# A nanobody interface with L-rhamnose mutarotase

The target is a bacterial L-rhamnose mutarotase, an enzyme that interconverts the α and β forms of L-rhamnose. The site considered here combines hydrophobic side chains from strands and helices with neighbouring loops and several acidic residues.

Target sequence: MARVGFSMQLKAGNEVEYKKRHDEIWPDLQDLLKEVGIRNYSIYRQRLSLFGYLEIDDPSALERLPEEELMKKWWRYMEPLMECNEDSSPKMTALEETFHLD

Starting nanobody (VHH) sequence: EVQVVESGGGLVQPGGSLRLSCAASGFGDEFHNTIIGWYRQAPGNQHERVAIISFTGITHYPDSVKGRFTISRDNAKNTGYLQMNSLKSEDTAVYYCAASLLFRISGKYWGQGTQVTVSS

The predicted pose of the binder on its target:
């Protein structure tokens, strides 16, 4: 079981729309995320900072997501709302785990 | 240009040890956002992942090498390592390092491989 924490950044004015698009997450994208083994996936926001947490049994499965056409479509769809790399994937920073309690 | 290069392979007797290195260049300050994996392929076989270390330091090993192989990383040197102990003839293969940027399209970079041979 791997625990993955990361941060991302919204552009100003997109807080409500970001939540709305996730509330309306595409059903096939939801299925893809579950199929690769992601569990307990939450995204938290403070102002424009986004903080993601997820669990996954095999962290190598995260390497497959960028290759999926559906994931790429979602990233392009979300790109206007947030800071992204030149390939439309979100700019993200991996967070170090400082504490864990079972 | 982003690259990873393996080193440290060689010939070793059964029961011996080797330490492989995976030197990364071209990542800038993003190396700490990578997942590093070690893979091996023997002739005529599929490749097999033998170790992975996440950017948070969580490691995973298949049963075939668990307890014998240890993956680690040194982000200050942009380098991953694979310590291989108690080597068996079955461990003979070309070993490849891969570094993958989290959630990045075309963000996986493979080395060209280093040969490990375990024989008397």
């Amino acid at each position: 079981m791997a625990r993955v924490g990361f941060s991302m950044q919204l552009k100003a004015g997109n807080e409500v729309e970001y939540k709305k698009r996730h509330d309306e997450i595409w059903p096939d994208l939801q299925d893809l995320l579950k199929e690769v083994g992601i569990r307990n996936y939450s995204i938290y926001r403070q102002r424009l900072s986004l903080f993601g947490y997820l669990e996954i049994d095999d962290p190598s499965a995260l390497e497959r997501l960028p290759e999926e056409e559906l994931m790429k479509k979602w990233w392009r769809y979300m790109e206007p709302l947030m800071e992204c790399n030149e390939d439309s994937s979100p700019k993200m920073t991996a967070l170090e785990e400082t504490f864990h309690l079972d | 240009e982003v690259q990873v290069v393996e080193s440290g392979g060689g010939l070793v007797q059964p029961g011996g040890s080797l330490r492989l290195s995976c030197a990364a260049s071209g990542f800038g300050d993003e190396f700490h956002n990578t997942i590093i994996g070690w893979y091996r392929q023997a002739p005529g076989n599929q490749h097999e992942r033998v170790a992975i270390i996440s950017f948070t330091g969580i490691t995973h090993y298949p049963d075939s090498v668990k307890g014998r192989f240890t993956i680690s990383r040194d982000n200050a040197k942009n380098t991953g390592y694979l310590q291989m102990n108690s080597l068996k003839s079955e461990d003979t293969a070309v070993y490849y390092c891969a570094a993958s940027l989290l959630f990045r399209i075309s963000g996986k970079y493979w080395g060209q491989g280093t040969q490990v041979t375990v024989s008397s």

All structures and binding outcomes below are computed, and none comes from experiment. Residues are numbered sequentially along each chain, without an antibody numbering scheme.

In the starting design, the binder's CDR3 lies against target F6, L62, W75 and M92 and reaches the loop bearing target N85 and D87. CDR2 meets target A2, V4 and S60, while CDR1 hydrogen bonds to the backbone of target M92 and A94. Each variant is compared with the parent sequence, the best design at that point. Replacements always refer to the binder.

## Nonpolar positions in CDR3 and CDR1

Per the model, F103->W probably leaves recognition of the target intact. The phenylalanine sits among target F6, L62, L65, W75 and M92. Tryptophan keeps these neighbours, reaches target L54 and adds a backbone hydrogen bond to target S89. The pocket appears to accept a larger ring without rewarding it, and the parent sequence keeps F103.

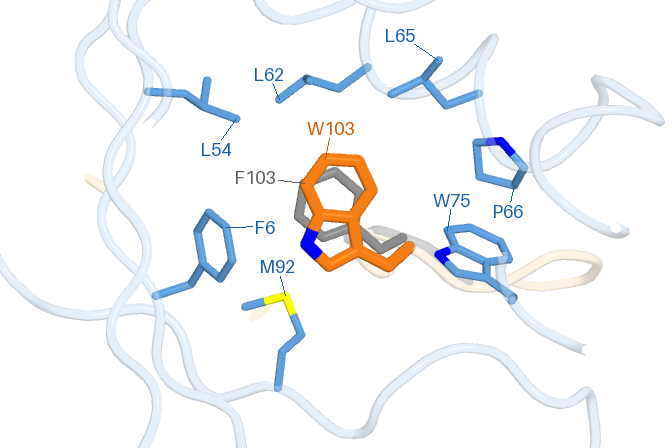
F103->W among target F6, L54, L62, W75 and M92, with the old side chain gray, the new one orange and target residues blue. Only one of the repeated predictions is pictured each time, with dashes for its possible hydrogen bonds; the discussion ignores those that don't recur across predictions.

Tighter binding to the target is computed for I35->F. The CDR1 isoleucine only grazes target P59 and E63, whereas phenylalanine rests against target P59 and L62. The longer, flat side chain probably fills space beside the helix that isoleucine leaves open. This variant becomes the parent sequence.

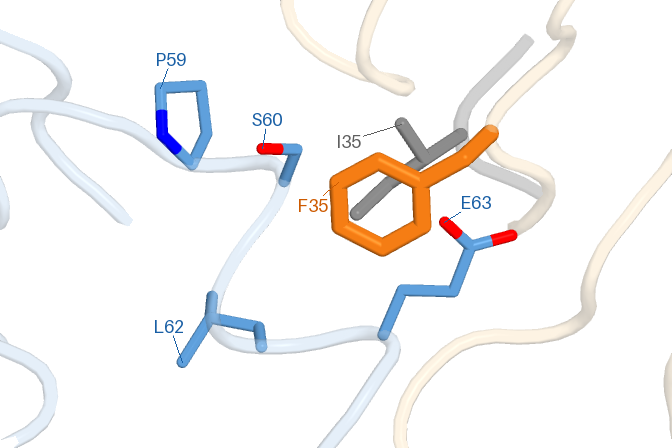
I35->F beside target P59, S60, L62 and E63.

## Contacts around the hydrophobic pocket

The binder is altered by H60->R + R104->S + K108->R, and its predicted grip on the target is thereby loosened. In the parent sequence, H60 of CDR2 lightly touches target D58, while in CDR3 R104 lies against target N85 and K108 forms a salt bridge with target E63. The variant cannot be placed reliably on the target, so its contacts are unknown, and no single replacement can be blamed.

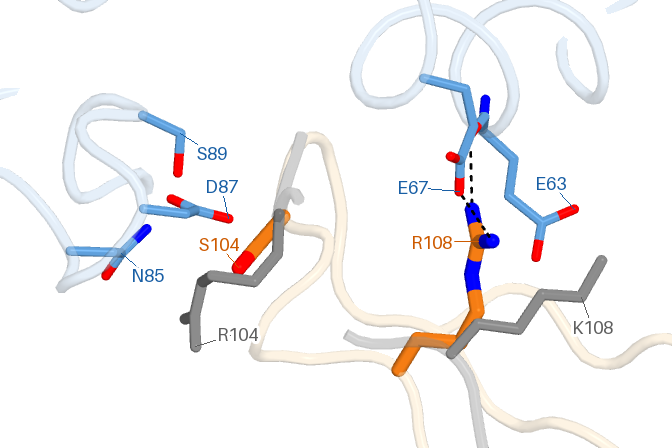
R104->S + K108->R with target E63, E67, N85, D87 and S89.

The replacement F55->R greatly weakens predicted affinity for the target. This CDR2 phenylalanine covers target V4 and A94, and the arginine variant has no dependable modelled position. A flexible, charged side chain is presumably a poor substitute for a ring on so nonpolar a patch.

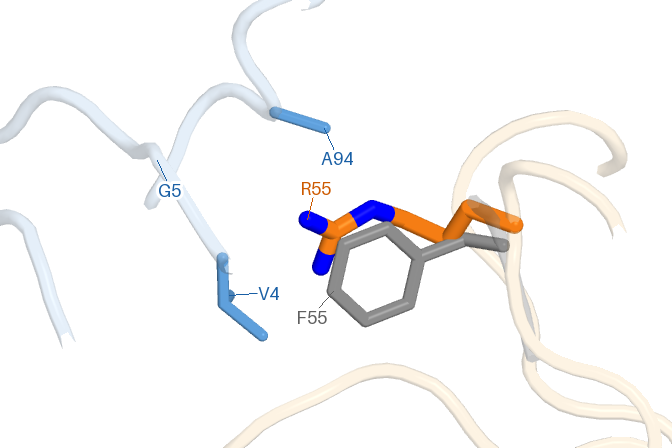
F55->R near target V4, G5 and A94.

According to the model, I105->A probably impairs recognition of the target. The CDR3 isoleucine contacts target P66, K72, W75 and D87 and makes a backbone hydrogen bond to the last of these. Alanine retains only the proline contact. Since the backbone bond also disappears, side-chain bulk may help hold this stretch of the loop in place.

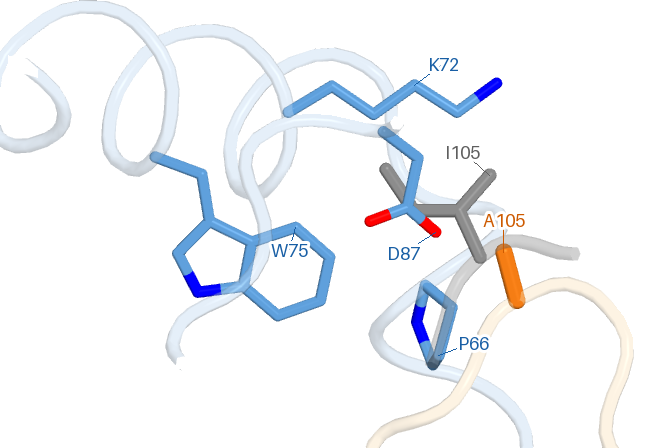
I105->A among target P66, K72, W75 and D87.

For R104->L, the calculation gives much weaker binding. Arginine lies along target N85, in a polar loop that also carries target D87 and S89. No trustworthy arrangement emerges for the leucine variant, but a shorter, purely hydrocarbon side chain plausibly suits these polar, acidic surroundings poorly.

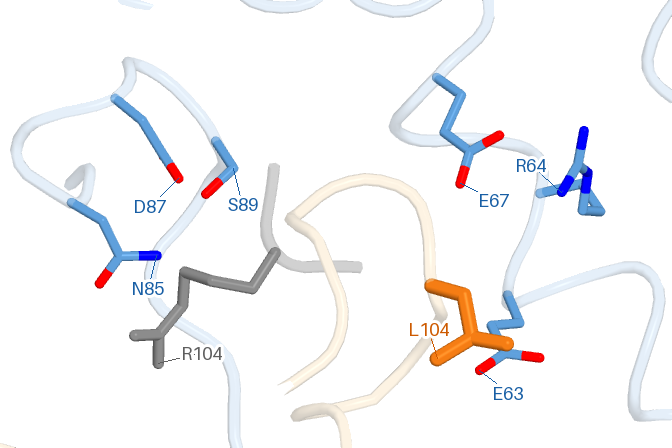
R104->L, laid onto the parent's pose, with target E63, E67, N85 and D87.

When the binder is altered by N33->M + R104->S, its modelled grip loosens. In CDR1, methionine exchanges a hydrogen bond to the backbone of target A94 for packing against target A94 and L95. Serine only skims target P66, N85, D87 and S89. Elsewhere, binder Y39 gains a hydrogen bond to target E63, but binder S100 loses its packing there, and binder F35 and L102 lose theirs against target L62. The effects of the two replacements cannot be separated.

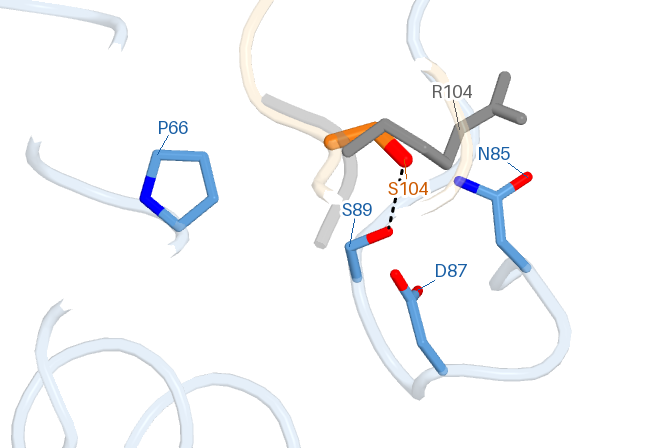
R104->S beside target P66, N85, D87 and S89.

The replacement I105->N is expected to weaken affinity for the target. The isoleucine's contacts with target P66, K72, W75 and D87 cannot be compared with new ones, because the variant's placement is uncertain. Asparagine is close to isoleucine in size but polar, which suggests that the target's proline and tryptophan rings favor hydrophobic character as well as bulk.

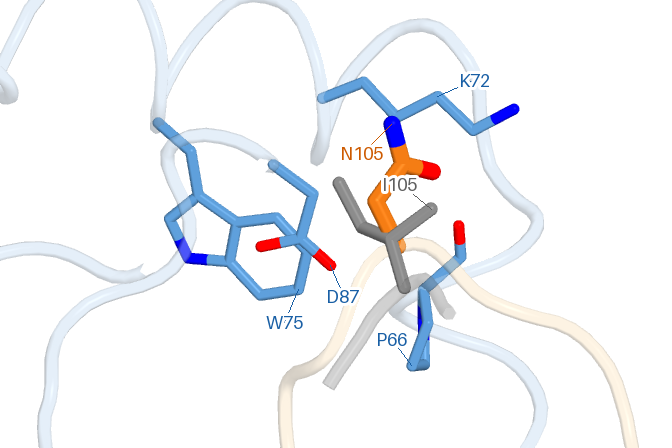
I105->N with target P66, K72, W75 and D87.

Per the model, R104->F + I105->R probably impairs recognition severely. The variant removes the arginine beside target N85 and puts a positive charge where isoleucine meets target K72 and W75. Either change could be unfavorable, but they come together and yield no reliable complex, so the cause is unresolved.

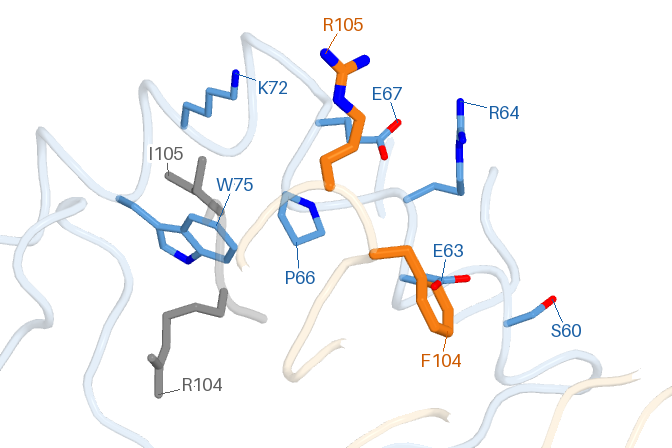
R104->F + I105->R, laid onto the parent's pose, with target E63, P66, E67, K72 and W75.

## CDR3 against target L62 and M92

Weaker binding is computed for L102->F + R104->K. Phenylalanine keeps the leucine's contacts with target L62 and M92, while lysine only brushes target N85 and its surroundings. The adjacent binder F103 gains a backbone hydrogen bond to target S89 but loses its packing against target L62. Crowding between neighbouring rings and the looser lysine contact are both possible causes.

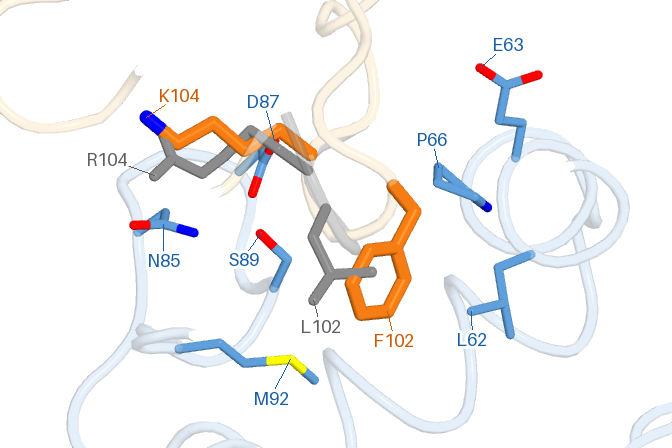
L102->F + R104->K with target L62, N85, D87 and M92.

The binder is altered by L102->Y, and its predicted grip is greatly loosened. Leucine fits against target L62 and M92, whereas the tyrosine variant cannot be positioned with confidence. This hydrophobic space may be too small for the ring, or may offer its hydroxyl no partner.

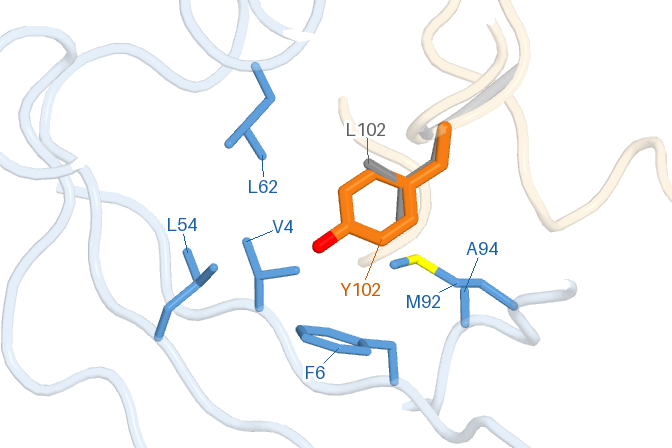
L102->Y among target V4, F6, L54, L62 and M92.

The combination F55->Y + L102->V + I105->Y sharply weakens predicted affinity. It changes the side chains facing target V4 and A94, target L62 and M92, and target K72 and W75, respectively, and no credible bound structure results. Added hydroxyls and altered shapes may disturb these largely nonpolar contacts, although the share of each replacement is unknown.

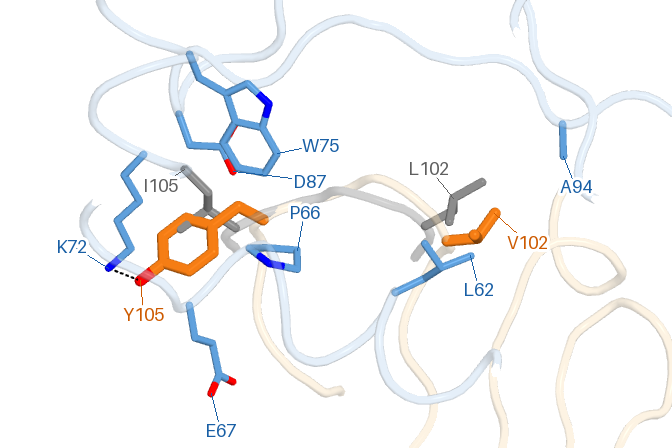
I105->Y + L102->V with target L62, P66, K72, W75 and D87.

## The CDR2 edge and the target's loops

In the model, I52->V + S54->A probably enhances recognition of the target. In CDR2, valine still contacts target S60 and alanine still contacts target P59, while binder S100 loses its packing against target E63. These contacts do not explain the gain. Alanine may suit the nonpolar proline ring better than serine does, but neither replacement is tested alone. Both enter the parent sequence.

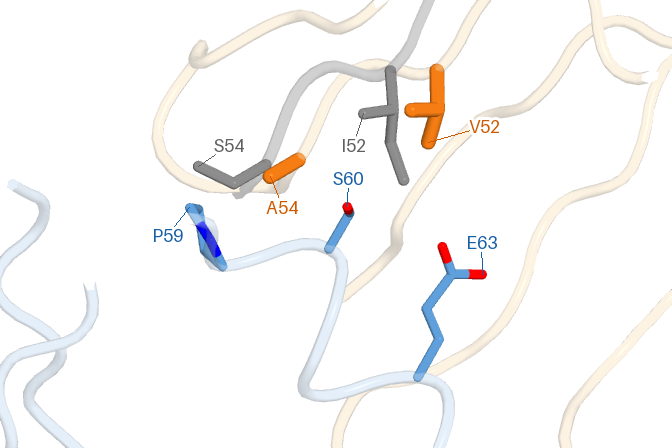
I52->V + S54->A beside target P59, S60 and E63.

Much weaker binding is computed for I58->L + R104->K. Leucine preserves the CDR2 contacts with target A2 and P59, and binder S100 regains its packing against target E63. Lysine, however, makes only glancing contact with target P66, N85, D87 and S89. Losing the arginine's close fit to target N85 is the more visible change, though a cost from leucine is not excluded.

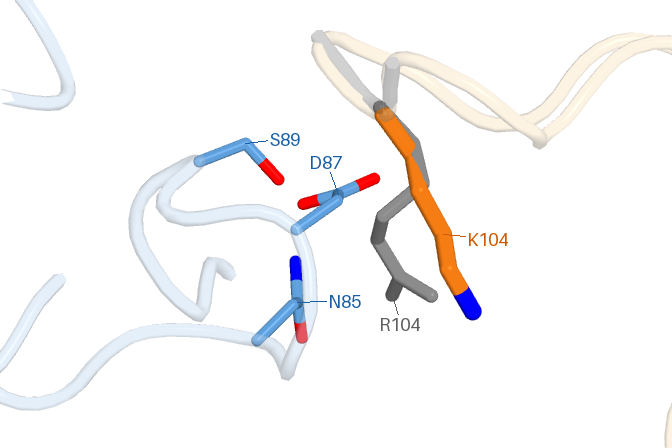
R104->K near target N85, D87 and S89.

The binder is altered by N33->W + H60->Q + S106->H, and its predicted grip is thereby greatly tightened. Tryptophan gives up the hydrogen bond to the backbone of target A94 and spreads across target A94, L95 and E96. Glutamine stays against target D58 without the histidine's hydrogen bond. In CDR3, H106 keeps the serine's packing and backbone hydrogen bond with target D87. The broad tryptophan surface is a plausible source of the gain, but no variant isolates it. All three replacements join the parent sequence.

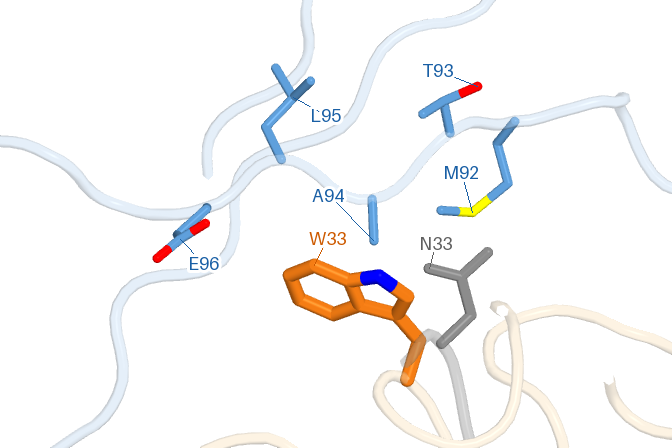
N33->W along target M92, A94, L95 and E96.

The pair S100->N + I105->V leaves predicted affinity about as it is. Asparagine maintains the CDR3 hydrogen bond to target E63, although binder K108 loses its salt bridge to that residue. Valine reproduces the isoleucine's contacts with target K72, W75 and D87, including the backbone hydrogen bond, so a smaller branched hydrophobe seems adequate in this combination. The parent sequence is retained.

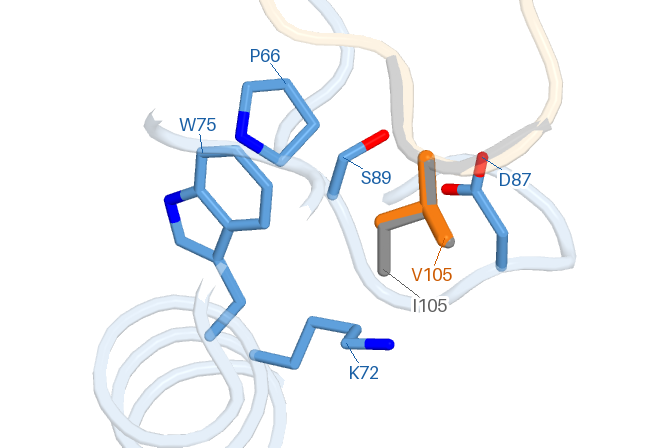
I105->V among target P66, K72, W75 and D87.

Per the model, R104->K alone probably impairs recognition of the target severely. Close packing against target N85 again gives way to marginal contacts. Binder H106 loses both its packing and its backbone hydrogen bond with target D87, and binder L102 loses target M92. New packing of binder F35 against target L62 and binder F103 against target L65 does not compensate. Because lysine conserves the charge, arginine's reach and flat guanidinium group are likely to be what matters.

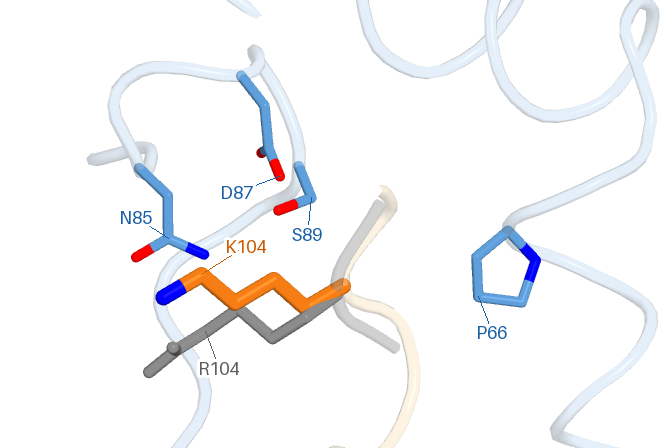
R104->K with target P66, N85, D87 and S89.

## The interface as a whole

The best design carries N33->W + I35->F + I52->V + S54->A + H60->Q + S106->H. It is predicted to bind far better than the starting design, and its interface is modelled with confidence.

Final sequence: EVQVVESGGGLVQPGGSLRLSCAASGFGDEFHWTFIGWYRQAPGNQHERVAVIAFTGITQYPDSVKGRFTISRDNAKNTGYLQMNSLKSEDTAVYYCAASLLFRIHGKYWGQGTQVTVSS

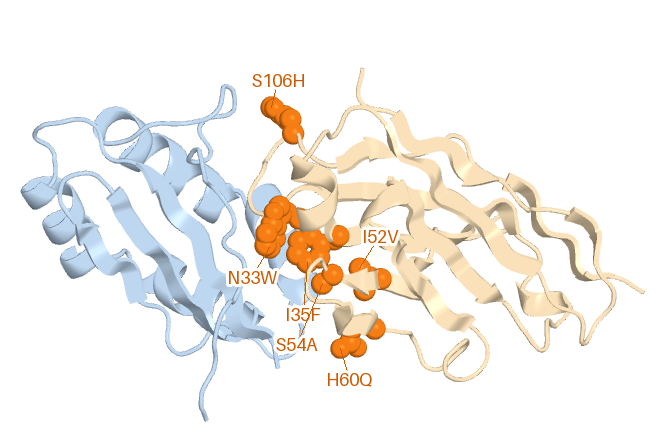
The whole final complex, with the target pale blue, the binder pale orange and side chains that differ from the start as orange spheres.

The predictions favor a binder whose CDR3 presents well-fitted hydrophobic side chains to the target's pocket and its rim. These are leucine at 102 against target L62 and M92, phenylalanine or tryptophan at 103 against target F6 and W75, and isoleucine, or possibly valine, at 105 beside target K72 and W75. At binder position 104 they favor arginine against target N85, since every variant that replaces it fares worse.

Around this core, the predictions favor aromatic rings at binder position 35, against target P59, and at binder position 55, against target V4. Binder W33 along target A94 to E96, together with binder Q60 and H106, is supported only as a group, as is the compact CDR2 pair V52 and A54. In the final model, binder R49 and K108 form salt bridges with target E63 and binder S100 hydrogen bonds to it, though one variant loses the K108 bridge without evident cost.

The predictions argue against arginine at binder position 55, tyrosine at 102, and a very small or polar side chain at 105. They also caution against treating lysine as equivalent to arginine at 104, where preserving the charge does not preserve the modelled fit.